# Minibinder mutations against a DUF6017 domain-containing protein

Target, a DUF6017 domain-containing protein from Eubacteriales: MDRIELTDAYREIIKENIEYDCMVSRYGKERLDETMELMLEVVLSKRPYIRIAGDDFPREVVKGRFLKINSGHLEYVFDCIDKNTTKVGNIKAYLMAALYNAPATMDSYYRAEVNHDLYGC

Starting binder: NDEEEDFEEFFDKALIEIILLKKKNESKKDILKSGNKEYFRKIIEKLAKKDGYPEKFVSIAFERIMRILFN

Backbone model:
Amino acid sequence: MDRIELTDAYREIIKENIEYDCMVSRYGKERLDETMELMLEVVLSKRPYIRIAGDDFPREVVKGRFLKINSGHLEYVFDCIDKNTTKVGNIKAYLMAALYNAPATMDSYYRAEVNHDLYGC
Amino acid sequence: NDEEEDFEEFFDKALIEIILLKKKNESKKDILKSGNKEYFRKIIEKLAKKDGYPEKFVSIAFERIMRILFN
Repeated sequence: MDRIELTDAYREIIKENIEYDCMVSRYGKERLDETMELMLEVVLSKRPYIRIAGDDFPREVVKGRFLKINSGHLEYVFDCIDKNTTKVGNIKAYLMAALYNAPATMDSYYRAEVNHDLYGC
Repeated sequence: NDEEEDFEEFFDKALIEIILLKKKNESKKDILKSGNKEYFRKIIEKLAKKDGYPEKFVSIAFERIMRILFN
């Protein structure tokens, strides 16, 4: 598998995972493509470590996290960005960190909500 | 080095194939396949044999892929 075939395979996986065709109507082609291309850049990285929020992580760990990102994670990240009133000096680094952390952050948030509902009854 | 690059090439091929198979199985609701991990391991073994990658890559790739996709 050459580099072009590899890139196309990962792009199609990412597009399916984030439900690109549905999400492009909601967030616009420019924004979604920029986000998807960032994700693809990370997944295709040949660097043994990738820097996220000032820490270095093994390539395979970061690749795995980005390949688990779905449309719900994207919605969460975009909502966080849209509600952020602070100017971000490096939007690419901010987006990368937000995407990397979204699956774990949302799982913790959802778990807290479920526990509250169970005990609140 | 050359062995690390060969491993990374194999790893990407194996990961993509397992992801696509996982999606296919979920689409068919074929969650009753016994030994899903062994099924995926056999696929990785077949890929290594078909494309001429060292057998030692299989165990390492398998363990990492399972951690990525099922943990």

All structures and binding outcomes here were predicted by computation, and none was measured in an assay.

## 1. L15Q+R67H

Predicted binding by L15Q+R67H trailed that of the starting design, which remained the baseline. Binder L15 had packed against target K63, whereas Q15 hydrogen-bonded to target Y10. H67 lost the arginine's faint contact with target K68. The new hydrogen bond may not have repaid the lost nonpolar packing.

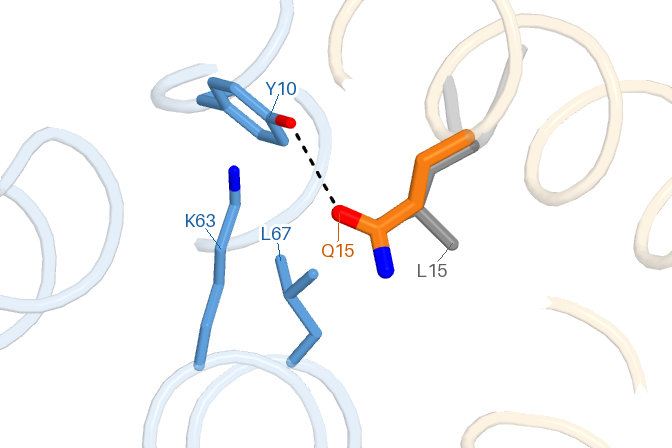
L15Q near target Y10, K63 and L67, with the old side chain gray, the new one orange and target residues blue. Throughout, dashed lines are the polar contacts of just the one model drawn; only those that persist from model to model count as bonds in the text.

## 2. F11Y+I16W+R64K

Predicted affinity after F11Y+I16W+R64K was greatly reduced, and no reliable binding arrangement emerged. In the baseline, binder I16 sat against target A9, Y10 and I13, while binder F11 and R64 met target E60 through packing and a salt bridge, respectively. Tryptophan may have been too bulky for its site, though it was not tested alone.

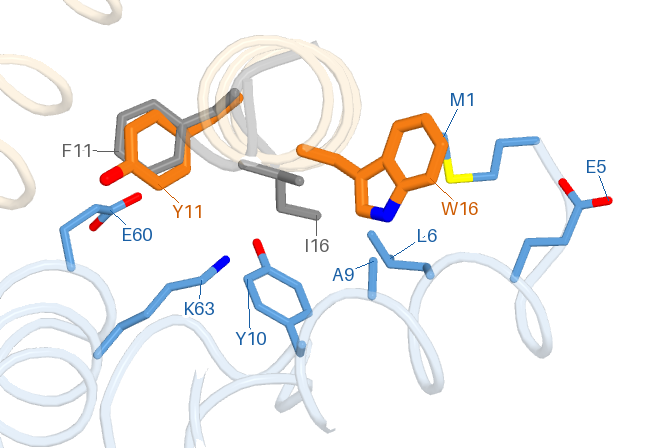
I16W and F11Y near target A9, Y10 and E60.

## 3. F11N+D12W+L15W+I68L

With F11N+D12W+L15W+I68L, the interface was predicted to bind far worse, and its geometry was uncertain. Binder D12 had formed salt bridges with target R59 and K63 and a hydrogen bond with target Y10. Tryptophan could not supply that charge, and the other mutations all altered packing residues.

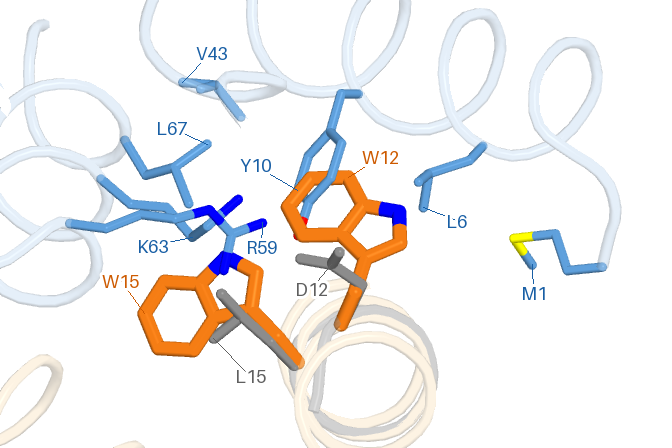
D12W and L15W, overlaid on the baseline pose, near target Y10, R59 and K63.

## 4. E8Y+L15D+L20F+K23R

Introduced into the binder, E8Y+L15D+L20F+K23R compromised predicted affinity. Binder Y8 traded a salt bridge with target R59 for packing, while D15 bonded to target Y10 and K63. Binder F20 and R23 both packed on target I13, and R23 added a salt bridge to target E16. Binder I16, however, lost touch with target I13, so the additions may have displaced a more useful contact.

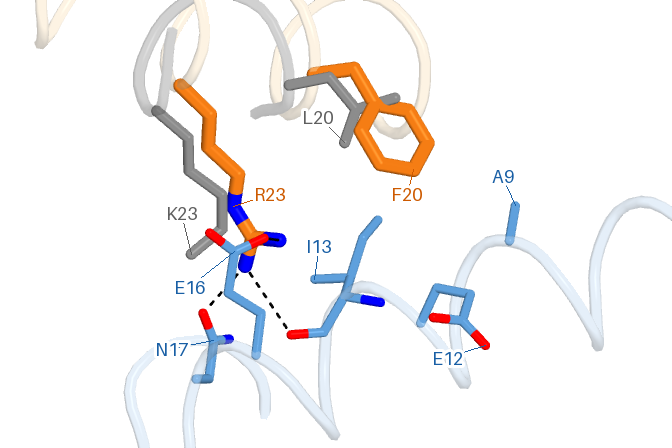
K23R and L20F near target I13, E16 and N17.

## 5. D12Y+K23R+I68Q

The call for D12Y+K23R+I68Q was that predicted binding fell sharply. The binder could not be placed with confidence. Tyrosine removed the acid that had paired with target R59 and K63, a plausible cause, although Q68 also put a polar group where isoleucine had packed against target G64.

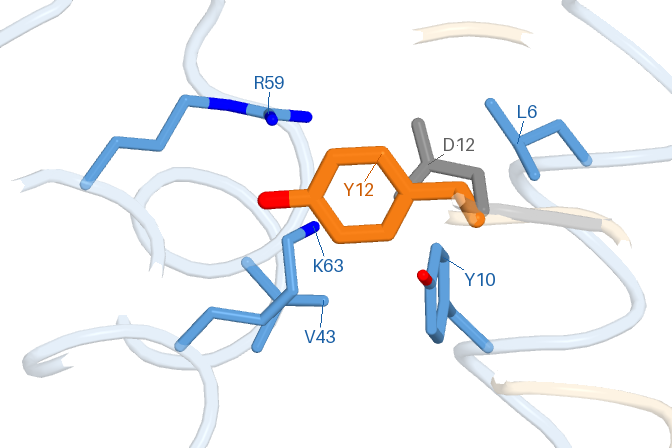
D12Y, overlaid on the baseline pose, near target Y10, R59 and K63.

## 6. D12E+K13L+L15P

Modelled binding by D12E+K13L+L15P fell far short of the baseline, with no dependable pose. Binder E12 kept the negative charge, and L13 replaced a lysine that had touched target M1. Proline at binder position 15 was the likeliest problem, since it lacks the backbone NH that a helix needs.

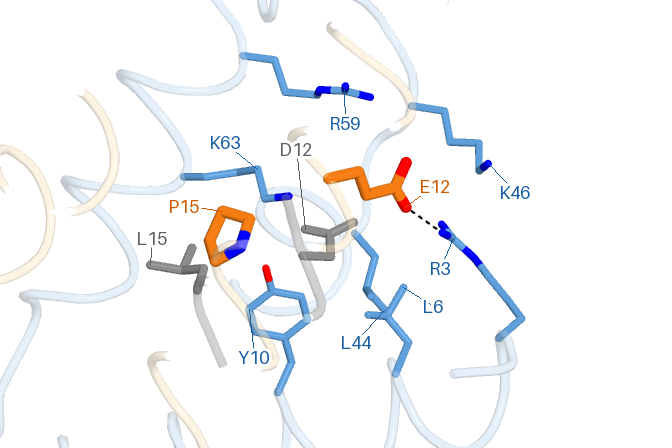
D12E and L15P near target Y10, R59 and K63.

## 7. I19L+R64D

Computed affinity after I19L+R64D dropped steeply. Binder L19 still packed on target I13, but D64 lost the salt bridge to target E60, and binder E8 lost its own to target R59. The charge reversal near an acidic target residue seemed the more probable cause.

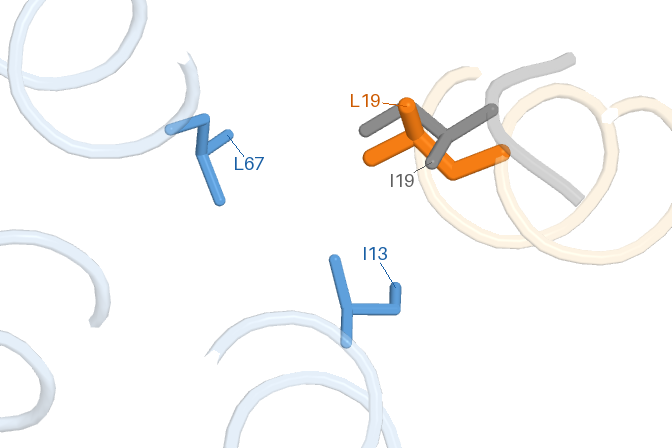
I19L near target I13 and L67.

## 8. D12E+L69V

The D12E+L69V interface was predicted to bind better, and this candidate became the baseline. Binder E12 kept the aspartate's packing on target L6 and Y10, its hydrogen bond to Y10 and its salt bridges with R59 and K63. Binder V69 only grazed target K68. Glutamate's longer reach and greater helix propensity may have helped, but the contacts did not explain the gain.

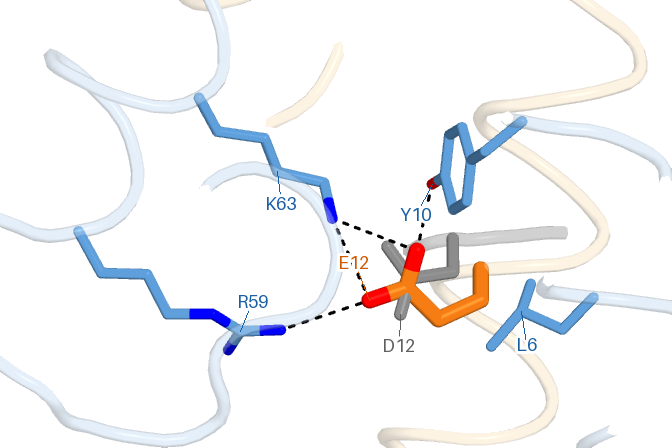
D12E near target L6, Y10, R59 and K63.

## 9. K23Q+D30K+I68M

K23Q+D30K+I68M improved predicted affinity and was carried forward as the baseline. Flexible binder M68 spread across target E60, K63 and G64. Binder Q23 kept the contacts with target E16 and N17 and added a hydrogen bond to the backbone of target I13, while K30 stayed out of the interface.

Binder I19 also reached target L67. Together these gains apparently outweighed some packing lost at binder L15 and R64.

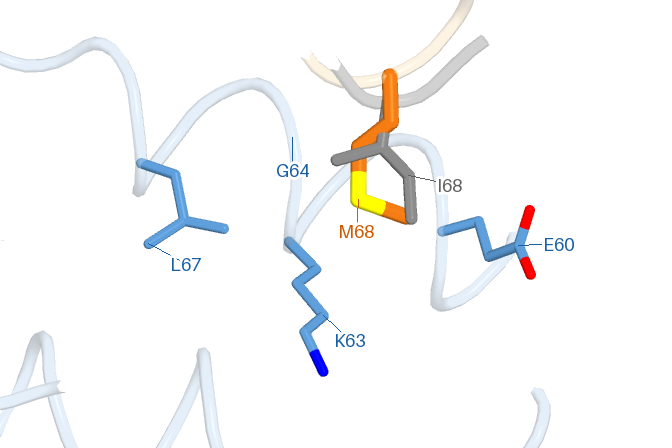
I68M near target E60, K63, G64 and L67.

## 10. E12R+M68L

For E12R+M68L, predicted binding was far down. The binder adopted a different pose, with its R12 pairing with target D8 and E12, and its L68 lying on target D2. Repulsion from target R59 and K63 probably disfavored the original arrangement.

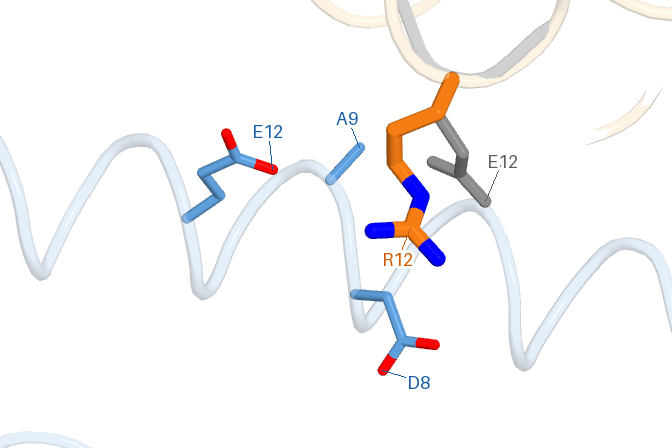
E12R near target D8, A9 and E12, with the baseline binder overlaid on the candidate's pose.

## 11. F11Y+I16L+L20R+M68R

Predicted binding by F11Y+I16L+L20R+M68R lagged far behind the baseline, and no trustworthy pose was found. Charged arginines replaced binder L20, which had packed on target I13, and binder M68, which had lain against target K63 and its neighbors. Binder L16 also reshaped the contact with target A9, Y10 and I13. These effects could not be separated.

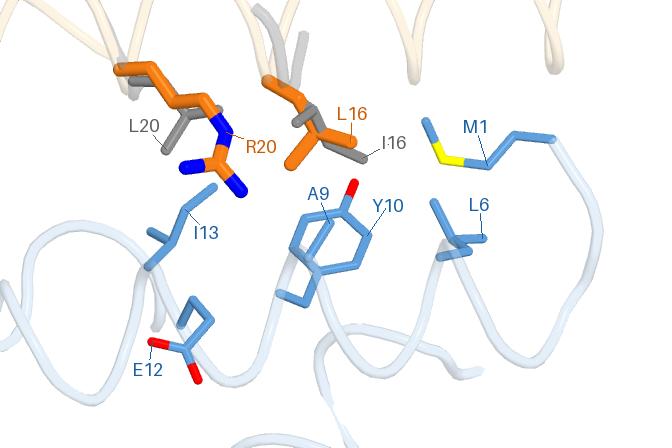
I16L and L20R near target A9, Y10 and I13.

## 12. L20K+K33L+F70Y

Expected affinity after L20K+K33L+F70Y was reduced. The pose changed, and binder K20 formed a salt bridge with target E5 in place of leucine's packing on target I13. Binder L33 and Y70 made no lasting target contact, suggesting that charge at position 20 suited the nonpolar patch poorly.

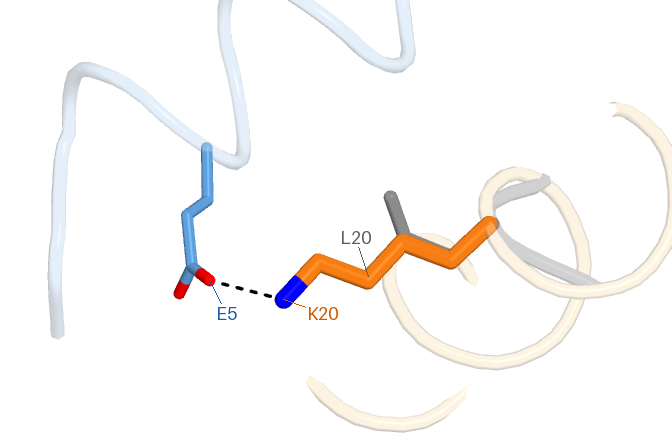
L20K near target E5, with the baseline binder overlaid on the candidate's pose.

## 13. E12K+Q23E

For E12K+Q23E, the modelled interface bound much worse. In a rearranged complex, binder K12 paired with target E12, while binder E23 took over the bonds to target Y10 and K63, close to the like-charged target E60. The basic patch seemed to attract an acid even from another part of the helix.

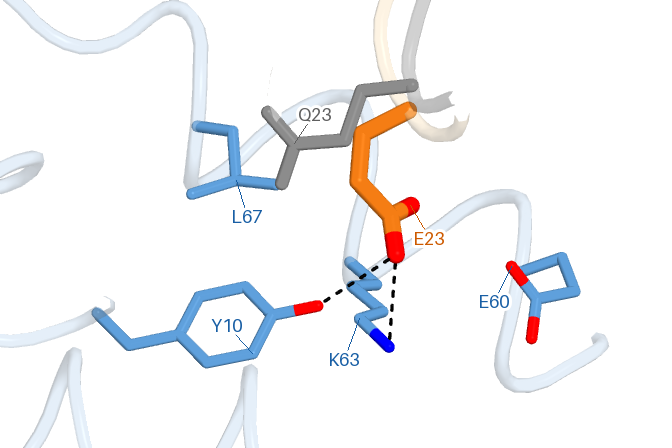
Q23E near target Y10, E60, K63 and L67, with the baseline binder overlaid on the candidate's pose.

## 14. E12P+M68Q

Introducing E12P+M68Q severely compromised predicted affinity and left the binder's placement unresolved. Proline removed the acid serving target Y10, R59 and K63 and probably disturbed the binder's first helix. Glutamine also replaced the methionine that had covered target G64.

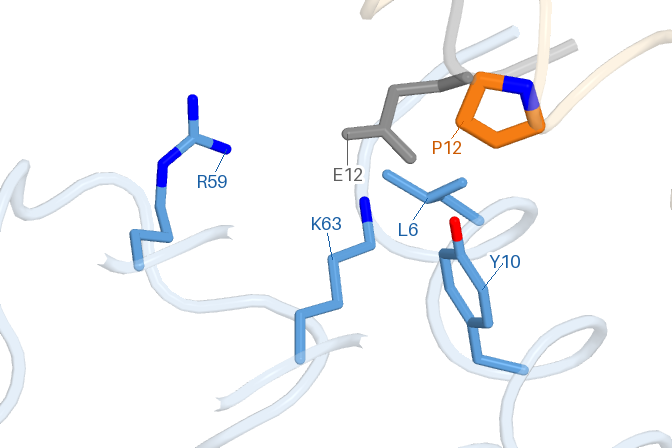
E12P near target L6, Y10, R59 and K63.

## 15. E9L+L32S+K33L+I43V

The call for E9L+L32S+K33L+I43V was that predicted binding went up, making it the new baseline. Binder E9 had hydrogen-bonded to the backbone of target M1, whereas L9 packed against that methionine. The other mutated residues made no persistent target contact. The nonpolar pairing was a reasonable explanation, though indirect effects on the binder's fold remained possible.

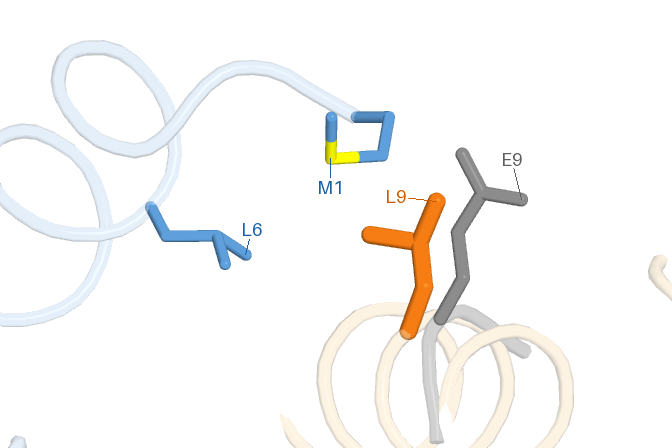
E9L near target M1 and L6.

## 16. F11L+K13I

Predicted binding by F11L+K13I resembled that of the baseline, which was retained. Binder L11 only brushed target E60, as phenylalanine had. Binder I13 gained packing on target M1, while binder N71 lost a backbone hydrogen bond with target K68, and these changes may have cancelled.

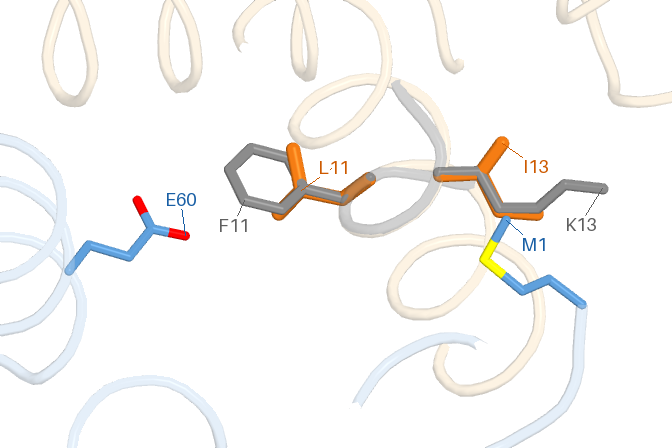
K13I and F11L near target M1 and E60.

## 17. M68Q+N71E

Computed affinity after M68Q+N71E was lower. Binder Q68 hydrogen-bonded to target E60 but no longer packed on target K63, and binder E71 lost the backbone hydrogen bond with target K68. Binder R64 gained packing on target E60, apparently too little to compensate.

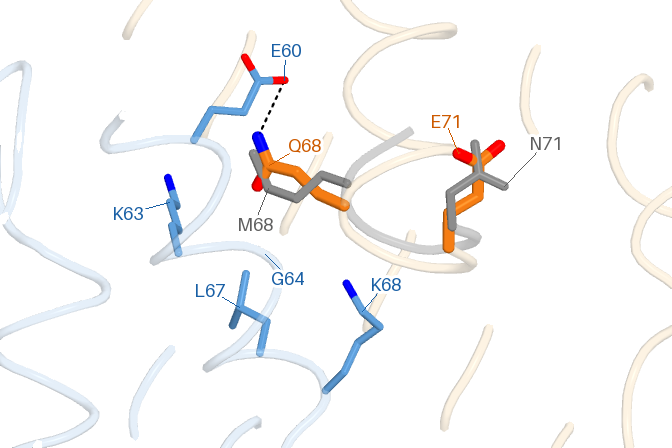
M68Q and N71E near target E60, K63, G64 and K68.

## 18. E26P+S59D+F62H+R67N

With E26P+S59D+F62H+R67N, the interface was predicted to bind about as well as before, and the baseline stood. Of the original binder residues, only R67 had touched the target, lightly at K68. None of the replacements made a stable contact, which probably explained the tolerance.

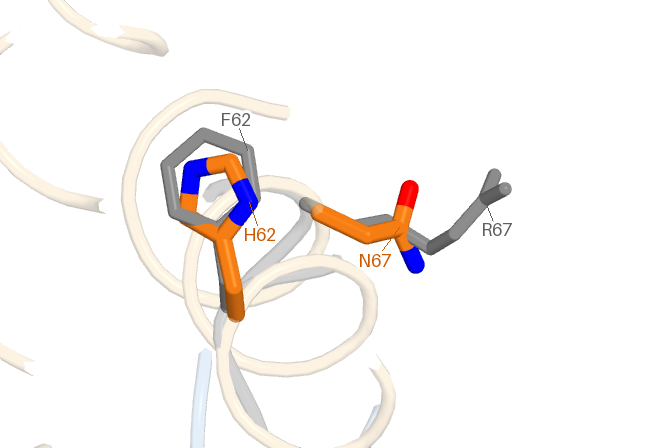
R67N and F62H, with no target residue close enough to be drawn.

## The best design and what the target wants

Candidate 15 was the best overall, with a confidently modelled interface and far stronger predicted binding than the starting design. It carried E9L+D12E+K23Q+D30K+L32S+K33L+I43V+I68M+L69V.

Final binder: NDEEEDFELFFEKALIEIILLKQKNESKKKISLSGNKEYFRKVIEKLAKKDGYPEKFVSIAFERIMRMVFN

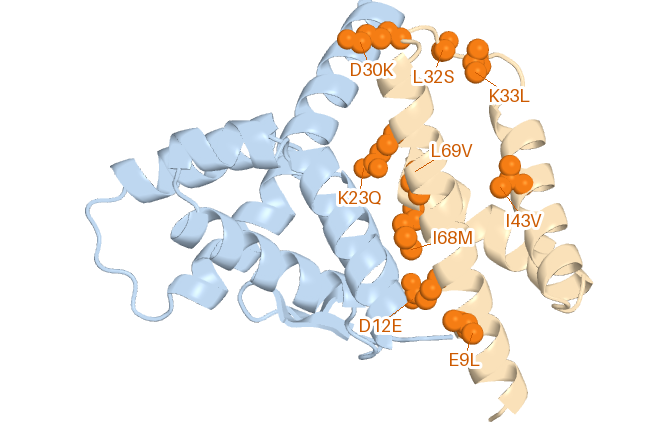
The final complex, with the target pale blue, the binder pale orange and side chains that differ from the start as orange spheres.

The predictions favored an acid at binder position 12, glutamate in the best design, to engage target Y10, R59 and K63. Every candidate that removed this charge fared far worse. Nearby, they favored medium-sized nonpolar side chains: binder L9 on target M1, and binder L15, I16 and I19 across target A9, Y10, I13 and L67. Binder Q23 supplied neutral hydrogen bonding to target N17 and the backbone of target I13.

On the binder's third helix, the predictions favored a positive R64 opposite target E60 and a flexible, nonpolar M68 over target E60, K63 and G64. Binder M68 and N71 also made backbone hydrogen bonds with target K68.

Features to avoid appeared to be charge reversals at binder positions 12 and 64, proline or tryptophan in the contacting stretch of the first helix, and polar or charged replacements at 15, 20 and 68. Because mutations always came in groups, each of these preferences remained an inference.